Student: The target is a PadR family transcriptional regulator: MRPDSRPALREPSYFVLAALLGGKLHGYAVIKRVAELSDGRVKLAAGSLYSVLDRLLGEGLVAAAGEEIVNGRARRYYRLTDEGRSVLAEEADRLARAARVVTDRLPRLGLLPGSPGHPSNVRIKPA
The starting design is a 64-residue minibinder: QPPGDVPIEDVRAILDNLIGPESEAEEAAFRRIDFDELKRRYPNDSLEELLNKAMEAFEAALRQ

Computed backbone of the complex, before any changes:
């Protein structure tokens, strides 16, 4: 483990960054996209979104992507920064590795390649 | 407005920007939010707490 590793992203921050992978969004669109991506598990209240975005802006993971006038109203857009993309990718990899701890135990249930008798069977590290 | 207090106009502006109403129904729902009453009823609420209450009012109005 590297001693200078960034702390894990909190779940709402993870899904806010993920929502922005497809391009810039305004705040309410972020709320809706986060709910979609998380299958309804993360439903951000407006104050929570405001705080998460404020923190992500301060950390340099998100940046303002301008404002547009839509039907006479100002609309602020947000985008991922290059650092935000990198942090998100690292966290996704970390989550995938964590998931493999469980899925590596599932071969005893016959659910993974490498079941007994498979020629490419490899030793699975202990949890 | 004293430094450190959240003026109710900041709550309105932030929510307006977050929502970005597009449809006539959304615009009508946003206009139904009584921000002055929210501040009067909840004078010690934080910015986040006022935003939450105002968004709930918007969503309730939109569902009607």
How does it sit?

Tutor: Binder helix 4 lies against the target's Y28, A46, G47 and Y50. Helix 1 and the following loop reach the target's H26, Y28, Y50 and an arginine-rich strand, R73 to R76. All structures and binding changes here are computed, not measured.

Student: Call the best design so far the template. Does P21E/F30W/L47F make it a better binder?

Tutor: No, a worse one is predicted. In the template, P21 rests on the target's R73, F30 grazes it, and L47 meets the target's Y50. The mutant cannot be placed reliably, and no single edit can be blamed.

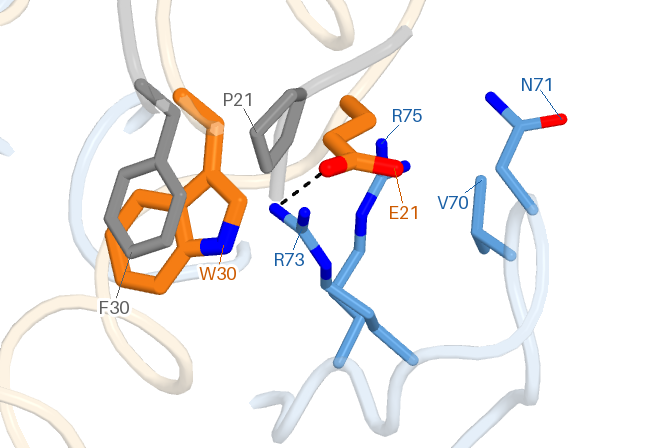
P21E and F30W near target V70, N71, R73 and R75, with old side chains gray, new ones orange and target residues blue. The close-ups each come from a single predicted structure, whose polar contacts are dashed; a bond that most other predictions lack is treated as absent in the text.

Student: Is N17Q likely to harm binding?

Tutor: No, it is predicted to be neutral. The longer amide loses hydrogen bonds to the target's A74 and R76 backbone but still touches R76, suggesting those bonds are dispensable. N17 stays.

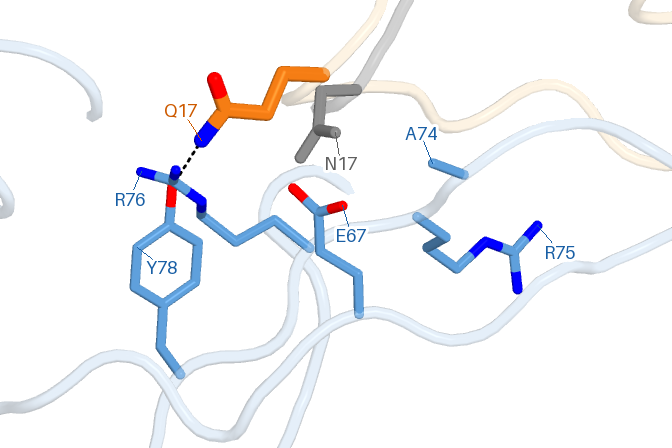
N17Q near target A74, R75 and R76.

Student: What is the expected affinity change for G4E?

Tutor: None to speak of. Neither residue at this loop position makes lasting contact with the target, and the template is unchanged.

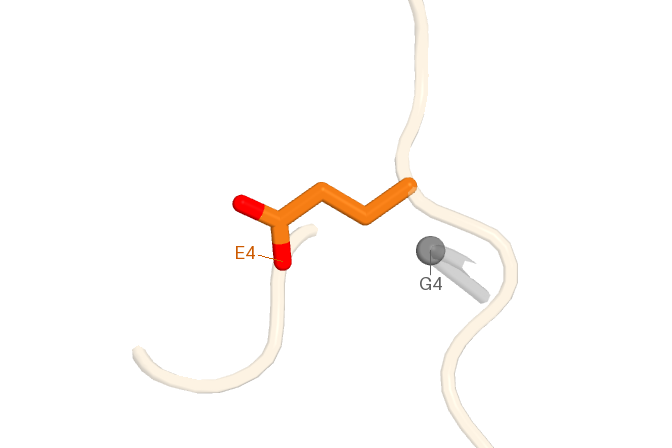
G4E, with the old binder overlaid on the new pose and no target residue nearby.

Student: Is L47M better, worse or the same as the template?

Tutor: About the same, as modelled. Methionine, also hydrophobic, takes over leucine's contact from helix 4 to the target's Y50. L47 stays.

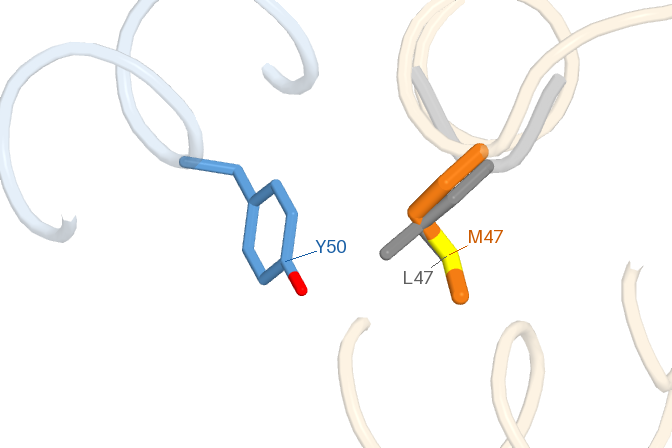
L47M beside target Y50.

Student: Is E22Y/L47T favourable or unfavourable for binding?

Tutor: Unfavourable in the prediction, with no dependable pose. Tyrosine cannot keep E22's salt bridge to the target's R75, and threonine offers the target's Y50 less hydrophobic surface. Either could matter.

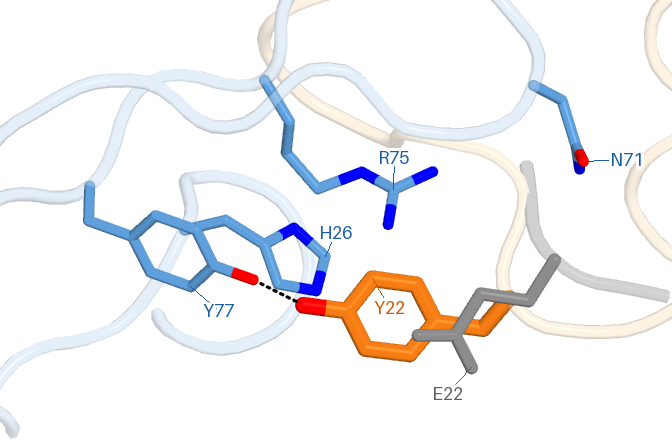
E22Y near target H26, N71 and R75.

Student: Does N17D/L51V make a better binder?

Tutor: No, a worse one by prediction, and its placement is uncertain. Aspartate cannot donate N17's hydrogen bonds, though N17Q loses them harmlessly. The new charge may matter, or valine may fall short of the target's G47 and Y50, which L51 covers.

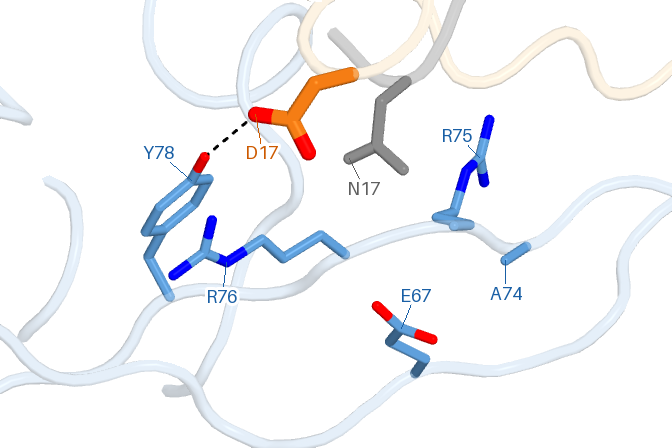
N17D near target E67, A74 and R76.

Student: Is P21F/N52S likely to be harmful?

Tutor: No, it is predicted to help, and becomes the template. F21 keeps proline's contact with the target's R73 and adds a backbone hydrogen bond to its R75. S52 bonds to the target's G47 backbone, losing asparagine's bond to A46. The binder's E22 switches its salt bridge from target R75 to K32. Neither edit can be credited alone.

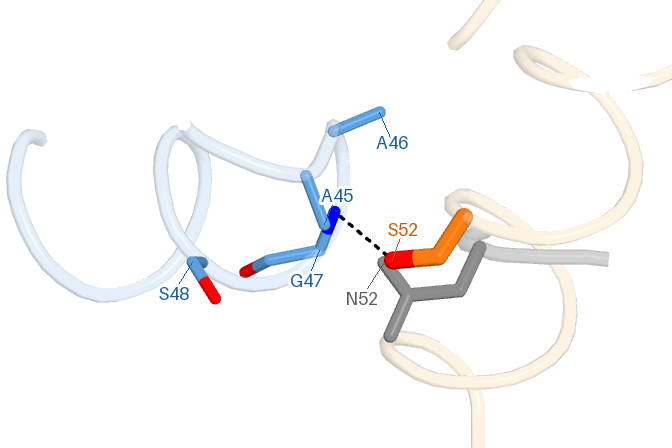
N52S near target A46 and G47.

Student: What affinity change is expected for L18F?

Tutor: An increase, so it is carried forward. This helix 1 position keeps its backbone hydrogen bond with the target's Y28, while the ring gains contact with the target's G27, A46, L49 and Y50. It probably fills a hydrophobic hollow that leucine leaves open.

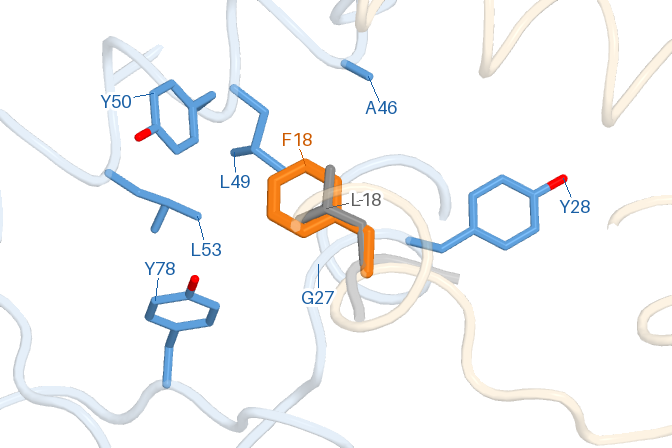
L18F among target G27, Y28, A46, L49 and Y50.

Student: Is D16M/F18Y/L51V better, worse or the same?

Tutor: Far worse, as computed, with no trustworthy pose. Methionine cannot form D16's salt bridge to the target's R73, tyrosine may bury a hydroxyl in the hollow, and valine shortens a packing side chain. Their effects cannot be separated.

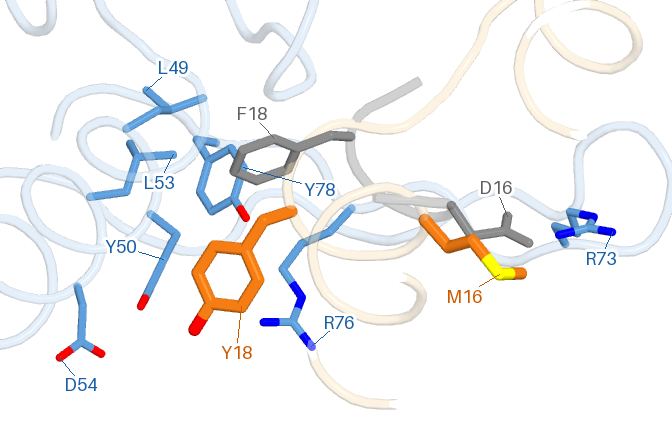
F18Y and D16M near target L49, Y50, L53 and R73.

Student: Is E59D favourable or unfavourable?

Tutor: Strongly unfavourable, by prediction. In the template, E59 on helix 4 hydrogen-bonds to the target's Y28 and lies against it. The shorter aspartate keeps the bond but loses the packing. Reach may matter, though this hardly explains so large a drop.

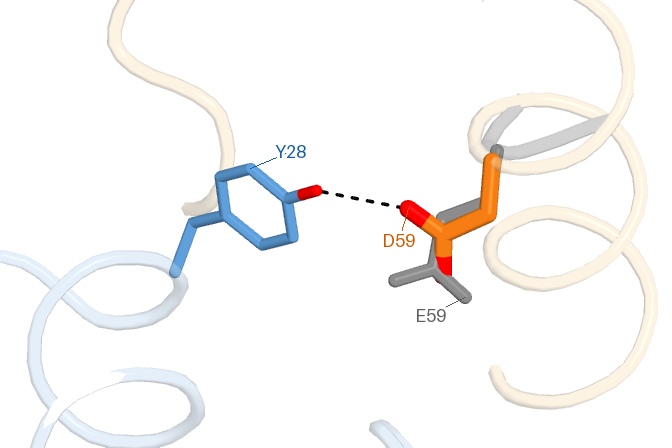
E59D beside target Y28.

Student: Does N17M/G20V/F21L improve the binder?

Tutor: No, it is predicted to be much worse. M17 packs against the target's A74 and R76, which N17 only brushes in the template, and L21 keeps the contact with target R73. V20 touches the target's H26 and R75 but loses glycine's backbone bond to R75. These contacts don't explain the drop; perhaps the loop needs glycine's flexibility.

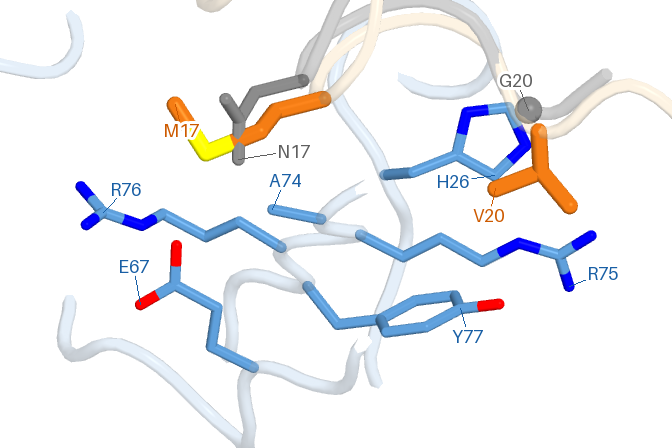
N17M and G20V near target H26, A74, R75 and R76.

Student: Is F30L/L47A likely to hurt binding?

Tutor: Yes, severe harm is predicted, and no clear pose emerges. The template's F30 leans on target R73, and its L47 on target Y50. Smaller side chains plausibly weaken either contact.

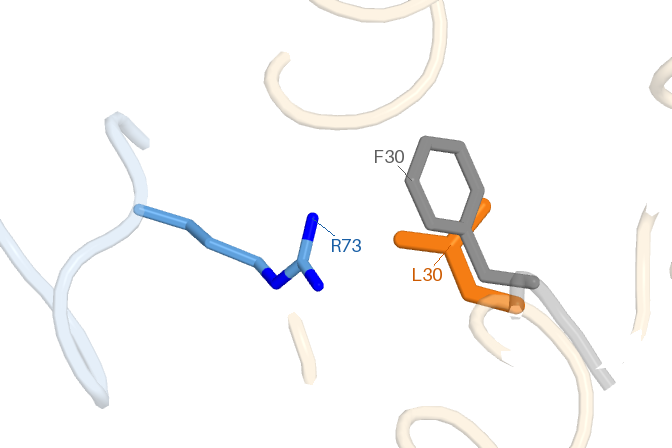
F30L beside target R73.

Student: What is the expected affinity change for E26L/F30Q/L51V?

Tutor: A large decrease, with the binder's position unresolved. E26 only skims the target's Y28, so likelier causes are losing F30's ring from target R73 or L51's reach to target A46, G47 and Y50.

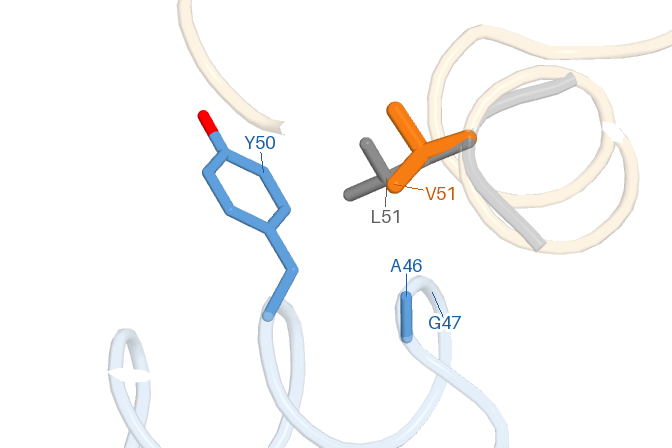
L51V overlaid on the earlier design's pose, near target A46, G47 and Y50.

Student: How does D16E/E26Q/E48P compare with the template?

Tutor: Better, as modelled, and all three are kept. E16 preserves the salt bridge to the target's R73, and Q26 remains peripheral. P48 still touches the target's G47 but loses glutamate's hydrogen bond to its S51. Proline may steady the start of helix 4, though the contacts don't establish a cause.

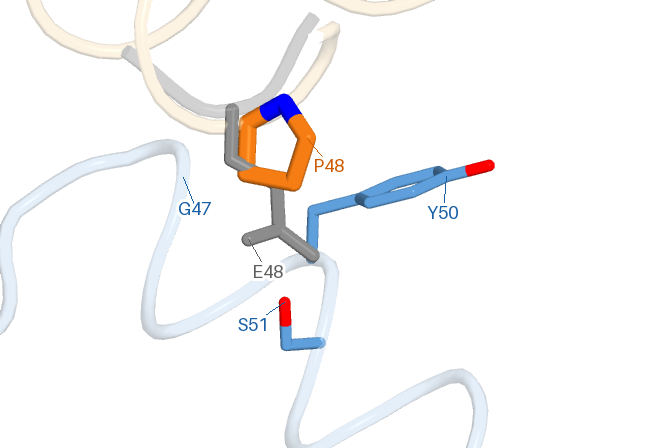
E48P near target G47, Y50 and S51.

Student: Is N17R/F21M favourable or unfavourable?

Tutor: Favourable in the prediction, giving a new template. Where N17 only rests on the target's R76, R17 adds a backbone hydrogen bond with it, touches target A74 and forms a salt bridge with target E67. That may outweigh the like charge of R76 and the loss of the binder's E16 salt bridge. M21 keeps phenylalanine's contacts with target N71 and R73, but could also contribute.

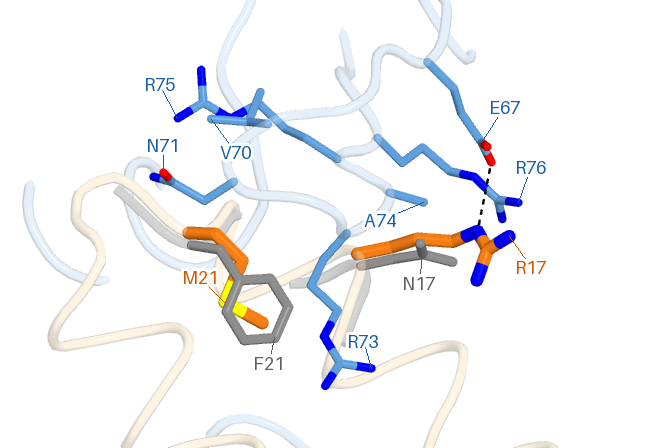
N17R and F21M near target E67, N71, R73 and R76.

Student: Does P48I make a better binder?

Tutor: No, a far worse one is predicted, without a reliable pose. Proline sits against the target's G47; branched isoleucine may crowd that spot or unsettle the helix start.

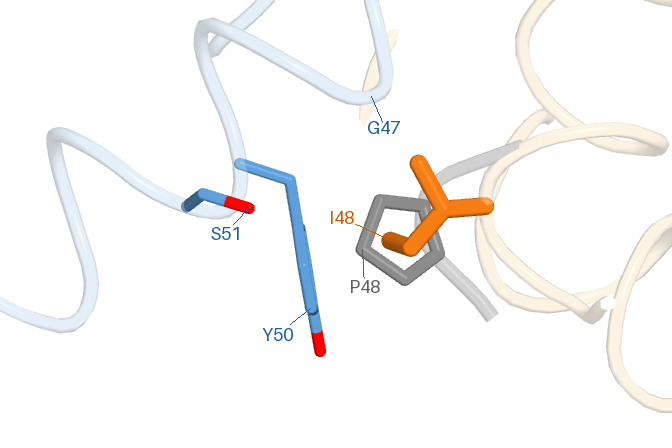
P48I near target G47, Y50 and S51.

Student: Which design is best overall?

Tutor: The one carrying D16E/N17R/L18F/P21M/E26Q/E48P/N52S, predicted to bind far better than the start, with a confidently modelled interface: QPPGDVPIEDVRAILERFIGMESEAQEAAFRRIDFDELKRRYPNDSLPELLSKAMEAFEAALRQ

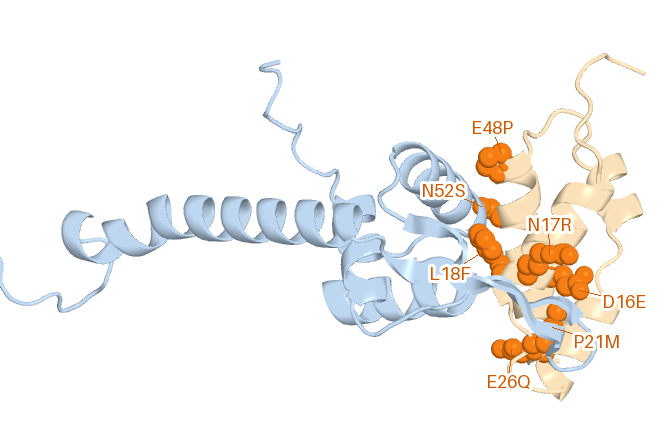
The final complex, with the target pale blue, the binder pale orange and side chains changed from the start as orange spheres.

Student: What does this target want from a binder?

Tutor: The predictions favour phenylalanine at binder position 18, among the target's A46, L49 and Y50; it is the only gain isolated to one edit. Around it they favour hydrophobic cover for the target's Y50 and Y28, from I14, leucine or methionine at 47, L51, M55 and F58, with glutamate at 59 also reaching Y28. Compact P48 and S52 suit the target's G47. Along the strands, they favour R17 facing target E67, and acidic E16 and E27 with hydrophobic M21 and F30 around target R73.

They disfavour E59D and P48I individually. Evidence from combined edits also cautions against shrinking the binder's L47 or L51, replacing its G20 or F30, or adding a hydroxyl to F18.